The target is a regulatory protein from Planctomycetota, possibly a single domain of it: MAKNEYSEYQKAVISGYYSNLDTIMLQKLSELVSELYLTDSQADSTSSPQAKKDRLWQRVHKAMINIRVPPAIIDHIMQKKDVVILAKNLQDWLSYKRKK

The starting antibody Fv, numbered sequentially along each chain: VH: EVQLVESGGGLVQPGGSLRLSCAASGFYLFLFSMNWVRQAPGKGLEWVGEIGGVPDRGTTHYAESVKGRFTISRDDSKNSLYLQMNSLKTEDTAVYYCARPVNFFSLLYGPDYNTGPWGQGTTVTVSS VL: DIVMTQTPLSLSVTPGQPASISCKSSQSLVNEMGYESLNWVLQKPGQSPQRLIYEGSNRSSGVPDRFSGSGSGTDFTLKISRVEAEDVGVYYCMQDVDGGTFGQGTKLEIK

This is the structural model for those sequences.
């Protein structure tokens, strides 16, 4: 039996209640992915693009805690602060929810 | 609400170039893989290529028949997809469609998001 | 490259009767997440293509329940339980596990 945080998180996601709540928070995370990506790709160099990115990452952090993402995964995402890594994780989390 | 509109088709000589556009509304195009598909007169559908979304770092893949001649790109600020066609041949004559395949992000925006929308198409004619 | 083979290439069906279209791939269409990346696409005369079925068996929104997809791995079937006049057109299977490939198409006509 695997002892990593993924197995326990996977069991929790099977719950009908958490699946419904997780979907709403996953949608909010998708919106944050979009905002982060647009902030990174903006060429107009507004006076506070880094401050906006920092606020967006704080919102991502809180959202991951709320849906009970395993702490090791939260730490990795927050250390890297790479929107691609976040988007890939979000895609994987959604695939776990699509069980028949 | 979700819509794809192609434009930029026209008449072009063999060896020429043309750039097609696909404007998306109702969703952020850069989250999704996107396809170009074409249909020659009286023929079936032929996949031309794809560009990946943010999870895939925007990697592109092409059908062998167009590789090296066609380039797919996107402009995130305009929510638009492009197909740059170079060294055009008469066999490139077709209606060109952009399409969004179903992917995992589709479920986050409701069941209708899994329809995999197609545009109306834009006609490219390569003729002397 | 993945080859997609449809049979039959043409169907002529009396209204109210069932129809069945087969699609076979040269290799498995199961993606890394365990889902079949097989789509059924209909092009009605004079119209843009529309997706009927994704992931082998899931109907797109607005698609009548007389359409059903089944199969797994390399063998897939689209069934229409009662063909209606509005069902005329060309049906394509399409894989999207590795790039994209369409079958040759199956033309459905009403007798």

All structures and effects described here come from computer prediction, not from measurement.

The first variant is heavy V54->I / light E32->N. Heavy V54 rests against target Y37 and V84, while light E32 has no lasting contact. Predicted affinity increases, and this variant becomes the baseline. The longer isoleucine also reaches target A87, the asparagine grazes target K99, and light M33 gains a backbone hydrogen bond with target K100. Either region could supply the gain.

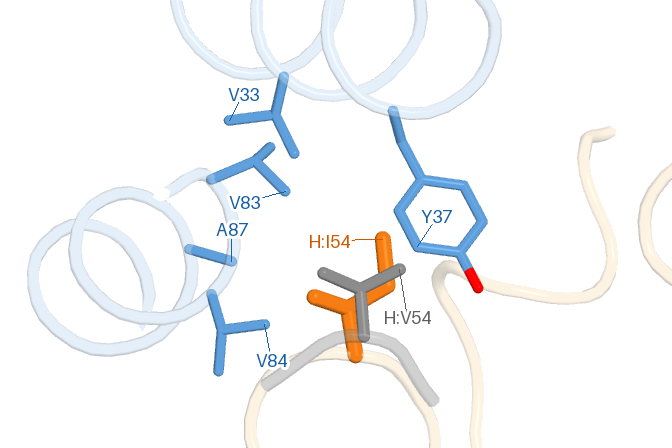
Heavy V54->I beside target Y37, V84 and A87, with the old side chain gray, the new one orange and the target blue. Throughout, dashed lines are the polar contacts of just the one model drawn; only those that persist from model to model count as bonds in the text.

Heavy I54->H / P55->N replaces that isoleucine and the adjacent proline, which lies on target A87 and Q91. The variant comes out far behind in the prediction, with no reliable placement on the target. Polar side chains probably suit this largely nonpolar patch poorly.

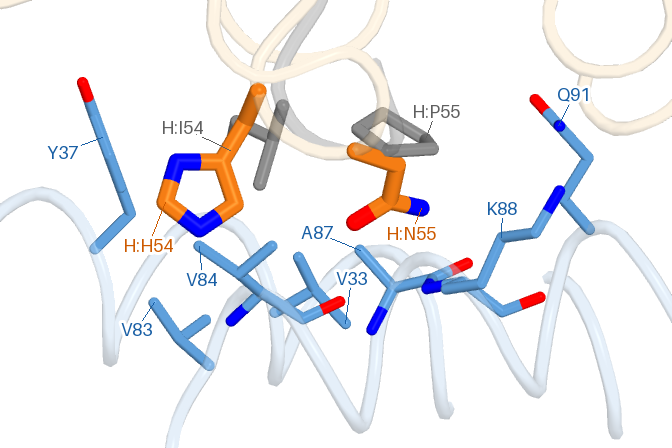
Heavy I54->H / P55->N, overlaid on the baseline pose near target Y37, V84, A87 and Q91.

In heavy L31->M / F104->L, the original leucine only brushes target V33 and S34, and the phenylalanine contacts target Q91 and L94. Predicted affinity increases greatly, and both mutations are kept. Methionine settles against target V33 and the new leucine against L94 and S95, although heavy Y109 loses its hydrogen bond to target S30. The new side chains may fit the helical surfaces better, but their contributions cannot be separated.

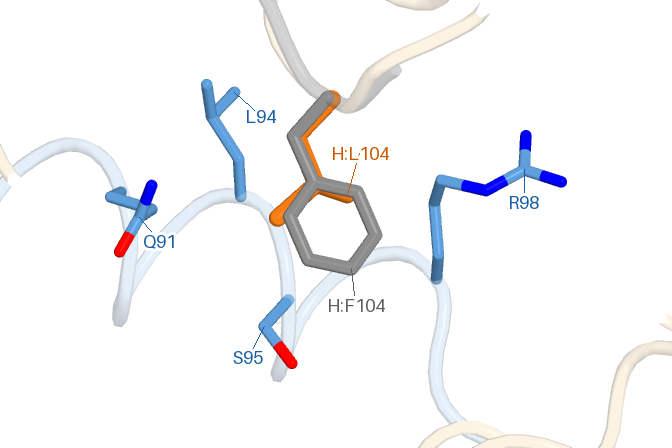
Heavy F104->L among target Q91, L94, S95 and R98.

Next, heavy G53->S / I54->L alters a glycine with no stable contact and the isoleucine, now lying on target Y37 and A87. Predicted affinity decreases. Serine skims target Q91, and leucine meets Y37 and V84. Heavy Y28, F30 and R57 lose packing against target S34, L38 and V84 respectively, which may outweigh the hydrogen bonds gained elsewhere.

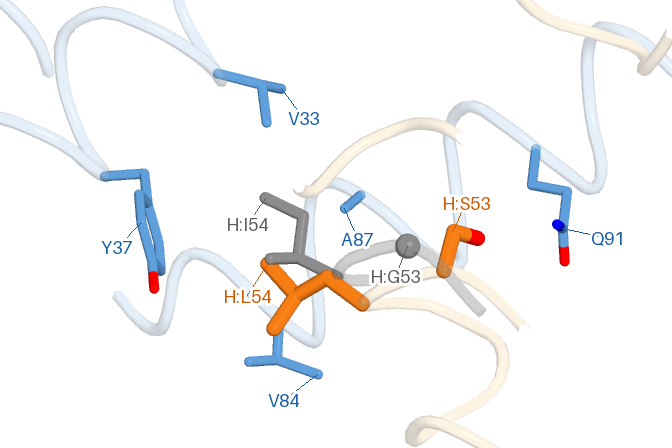
Heavy G53->S / I54->L with target Y37, V84, A87 and Q91.

Heavy P55->A / L107->E exchanges the proline over target A87 and Q91 and a leucine that leans on target R98. The prediction puts this pair far behind the baseline. Alanine keeps the proline's partners, and glutamate forms a salt bridge with target R98, but light M33, G34 and Y35 all lose contacts with target K100. The added charge may disturb the neighboring light chain, whose E55 already pairs with that arginine.

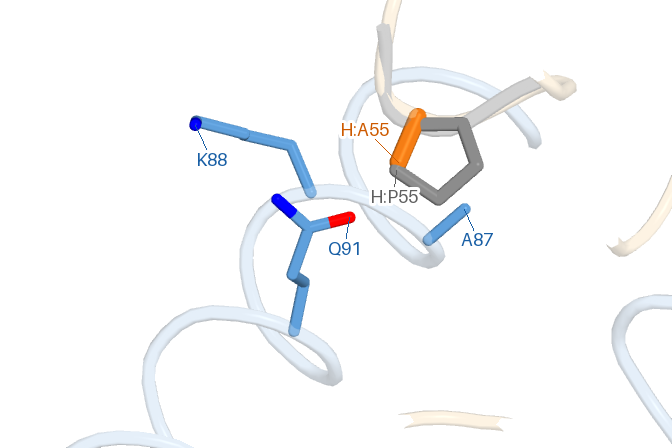
Heavy P55->A near target A87, K88 and Q91.

In heavy I54->W / heavy Y109->S / light G34->Q, the isoleucine touches target Y37 and A87, the tyrosine touches Q27, and the glycine backbone hydrogen-bonds to K100. Predicted affinity decreases sharply, and no dependable complex emerges. Tryptophan may be too bulky for its site, though either accompanying mutation could also be responsible.

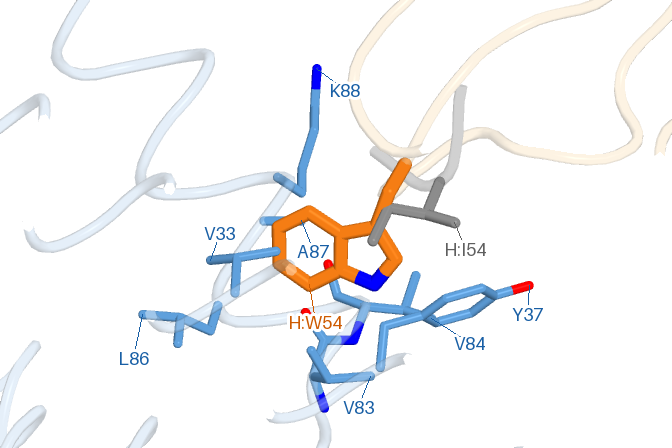
Heavy I54->W, superimposed on the baseline pose among target V33, Y37, V83, V84 and A87.

Heavy R57->F / F105->L replaces an arginine lying on target V84 and a phenylalanine against target L90, Q91 and L94. Predicted affinity is about the same, so the baseline stands. Heavy F57 adds contact with target K88, whereas heavy L105 gives up target L94. Hydrogen bonds also come and go elsewhere, and the changes plausibly cancel.

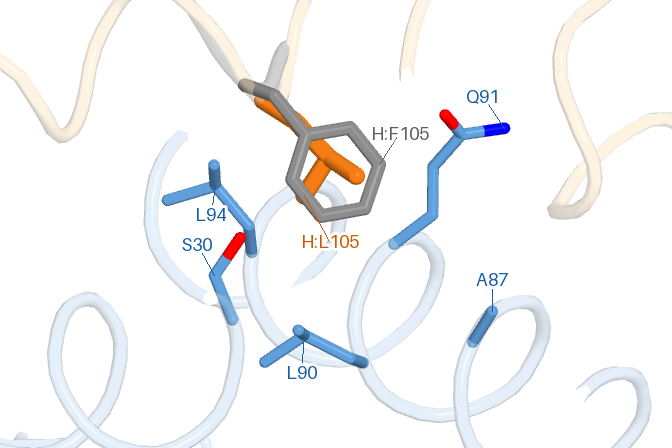
Heavy F105->L facing target S30, L90, Q91 and L94.

Heavy P55->A / L107->G returns to the proline on target A87 and Q91 and the leucine on target R98. This variant finishes about level in the prediction and is not adopted. Alanine preserves the proline's contacts, while glycine makes no steady ones. Only heavy position 107 distinguishes this from the earlier glutamate variant, so that large loss points to the glutamate, despite its salt bridge.

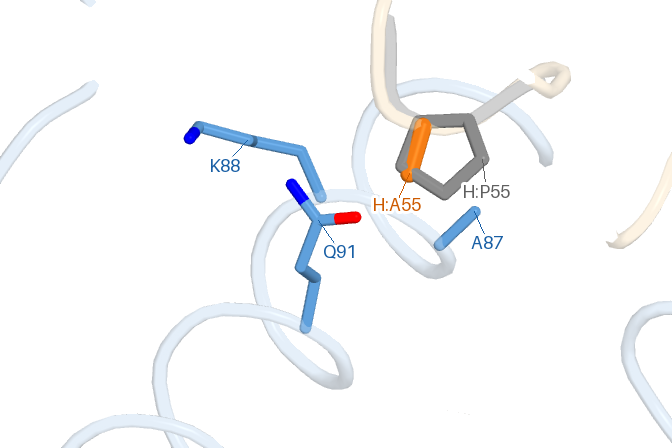
Heavy P55->A alongside target A87, K88 and Q91.

Both residues changed in heavy L107->Y / light Y35->I lie against target R98; light Y35 also hydrogen-bonds to its backbone and touches target K100. Predicted affinity hardly moves, leaving the baseline in place. Isoleucine retains the packing without the hydrogen bond, while heavy Y107 makes its own bond to target R98, perhaps in compensation.

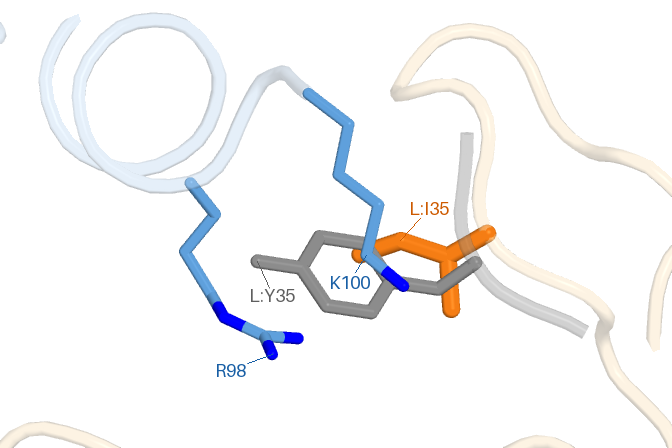
Light Y35->I next to target R98 and K100.

Heavy Y28->L / I54->L / P55->A changes the tyrosine on target S34 and L38, the isoleucine on Y37 and A87, and the proline on A87 and Q91. It comes out ahead in the prediction and becomes the baseline. Heavy L28 makes only glancing contact and heavy A55 keeps the proline's partners, but heavy L54 nestles among target Y37, V83, V84 and A87. The same leucine fared worse alongside heavy S53 and P55, so its fit probably depends on the surrounding loop.

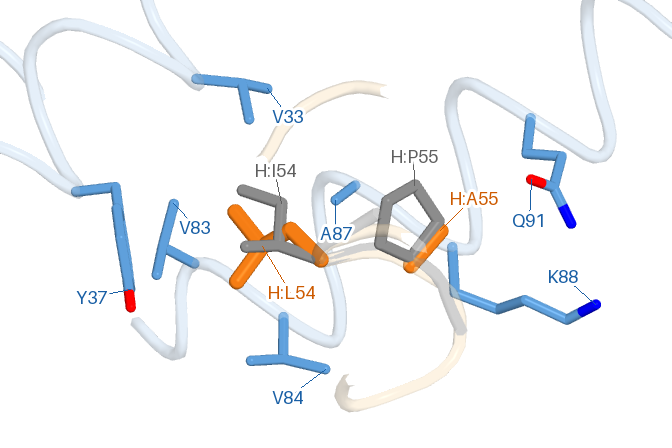
Heavy I54->L / P55->A with target Y37, V83, V84, A87 and Q91.

Heavy A55->H / light Y35->S takes the alanine from target A87 and Q91, and the tyrosine from target R98 and K100. A large decrease in predicted affinity follows, and the binding position becomes uncertain. Histidine may crowd the helix, while serine is probably too short to stand in for the ring.

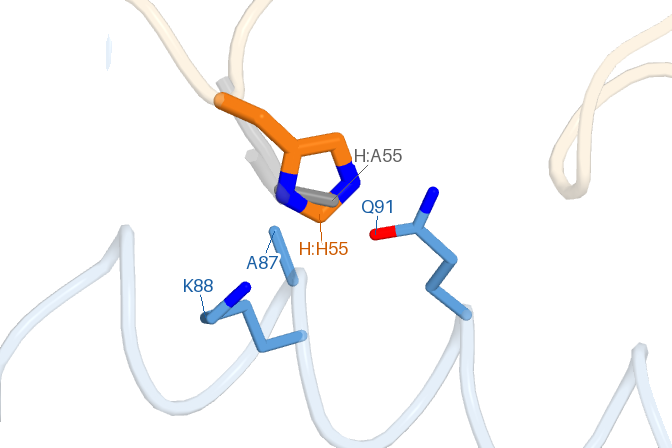
Heavy A55->H, laid over the baseline pose by target A87, K88 and Q91.

In heavy L107->Y / light E55->Q, the leucine starts against target L94 and R98, and the glutamate holds a salt bridge to R98. The variant falls far behind in the prediction. Tyrosine again hydrogen-bonds to the arginine, but glutamine scarcely reaches it. Because heavy Y107 was tolerated earlier, albeit in another background, the lost salt bridge is the likelier cause.

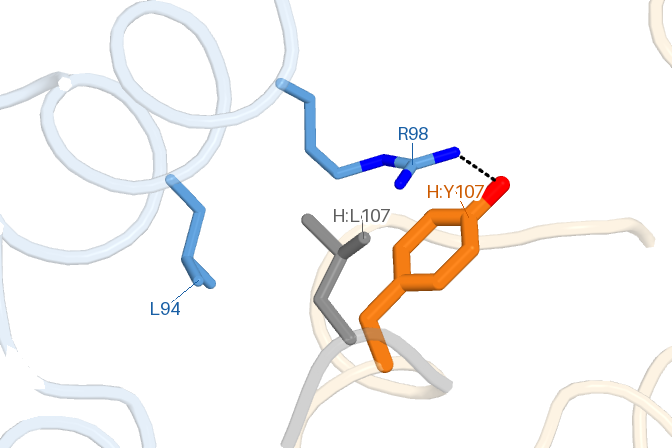
Heavy L107->Y beside target L94 and R98.

Heavy A55->V / heavy Y109->W / light Y35->N alters the alanine on target A87 and Q91, the heavy tyrosine on target Q27, and the light tyrosine on target R98 and K100. Predicted affinity decreases steeply. Valine trades target Q91 for K88, tryptophan spreads across target Q27, S30 and E31, and asparagine keeps only a faint contact with target R98. Losing the light tyrosine's packing and hydrogen bond is one plausible cause, and the valine's extra bulk is another.

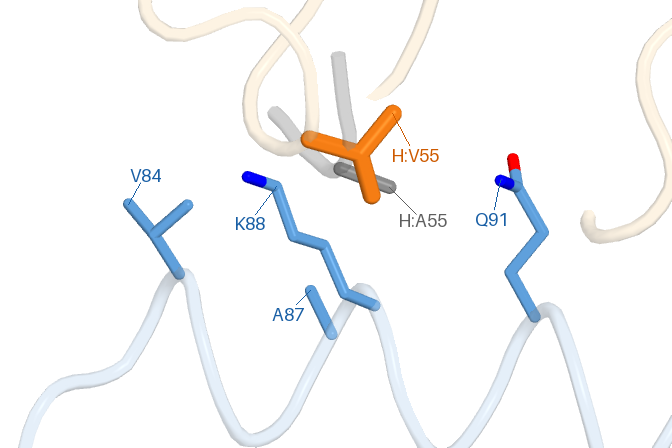
Heavy A55->V among target V84, A87, K88 and Q91.

With heavy M31->V / A55->T / L107->D, the outgoing methionine contacts target V33 and S34, the alanine A87 and Q91, and the leucine L94 and R98. This combination ends far behind in the prediction. No trustworthy structure is available to explain why, though the acid at heavy position 107 recalls the unfavorable glutamate.

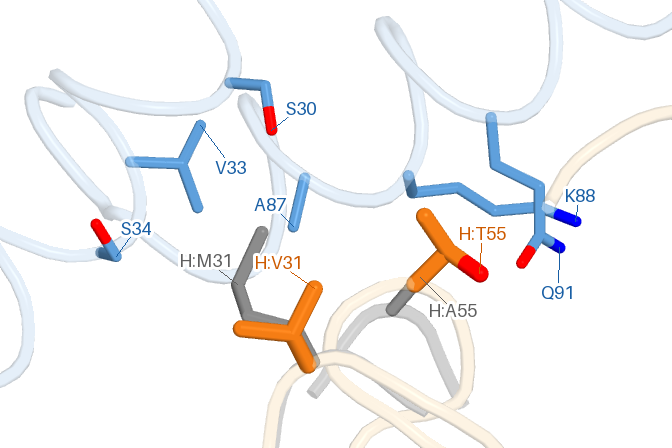
Heavy M31->V / A55->T, overlaid on the baseline pose near target V33, S34, A87 and Q91.

Heavy F105->H / light E55->W replaces a phenylalanine that now only grazes target S30 and the glutamate paired with target R98. Predicted affinity decreases greatly. Histidine hydrogen-bonds to target S30 and tryptophan lies against R98, but the antibody shifts and loses packing at target T23, Q91 and L94. Contact with the arginine seems a poor substitute for charge pairing, although the histidine may share the blame.

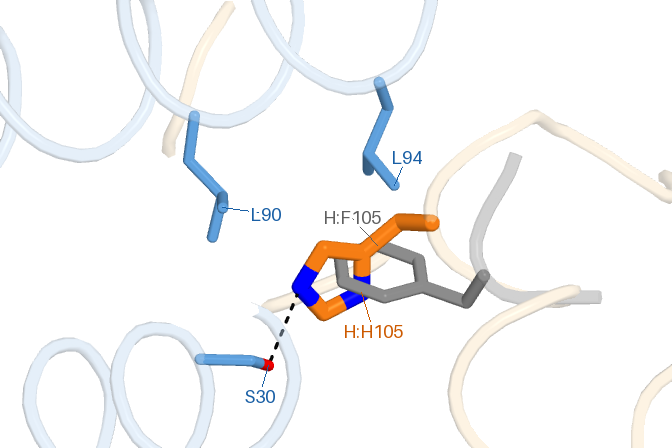
Heavy F105->H with target S30, L90 and L94.

The best design, far ahead of the start in the prediction, carries heavy Y28->L / L31->M / V54->L / P55->A / F104->L and light E32->N: VH: EVQLVESGGGLVQPGGSLRLSCAASGFLLFMFSMNWVRQAPGKGLEWVGEIGGLADRGTTHYAESVKGRFTISRDDSKNSLYLQMNSLKTEDTAVYYCARPVNLFSLLYGPDYNTGPWGQGTTVTVSS VL: DIVMTQTPLSLSVTPGQPASISCKSSQSLVNNMGYESLNWVLQKPGQSPQRLIYEGSNRSSGVPDRFSGSGSGTDFTLKISRVEAEDVGVYYCMQDVDGGTFGQGTKLEIK

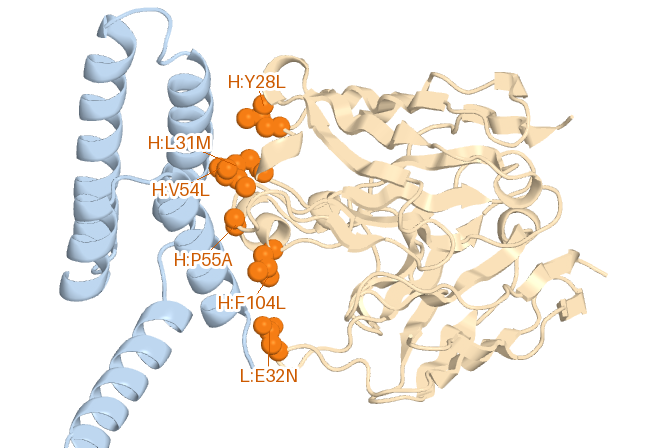
The final complex, with the target pale blue, the antibody pale orange and the side chains that differ from the start as orange spheres.

Against this target, the predictions favor nonpolar side chains of moderate size along the helices. Heavy F30 and M31 cover the target surface from V33 to L38, heavy L54 fills the patch at target Y37, V83, V84 and A87, and heavy L104 and L108 meet at target L94. Alanine or proline suits heavy position 55. Variants with polar or bulky residues at heavy 54 or 55 all fare badly, though each carries other mutations too.

At the target's C-terminal end, the predictions favor keeping light E55 paired with target R98, a substantial side chain such as tyrosine at light position 35, and the backbone bonds from light M33 and G34 to target K100. Heavy position 107 accepts neutral residues of very different sizes, but acids there are best avoided. A new hydrogen bond or salt bridge is no assurance of higher predicted affinity when existing contacts are lost along with it.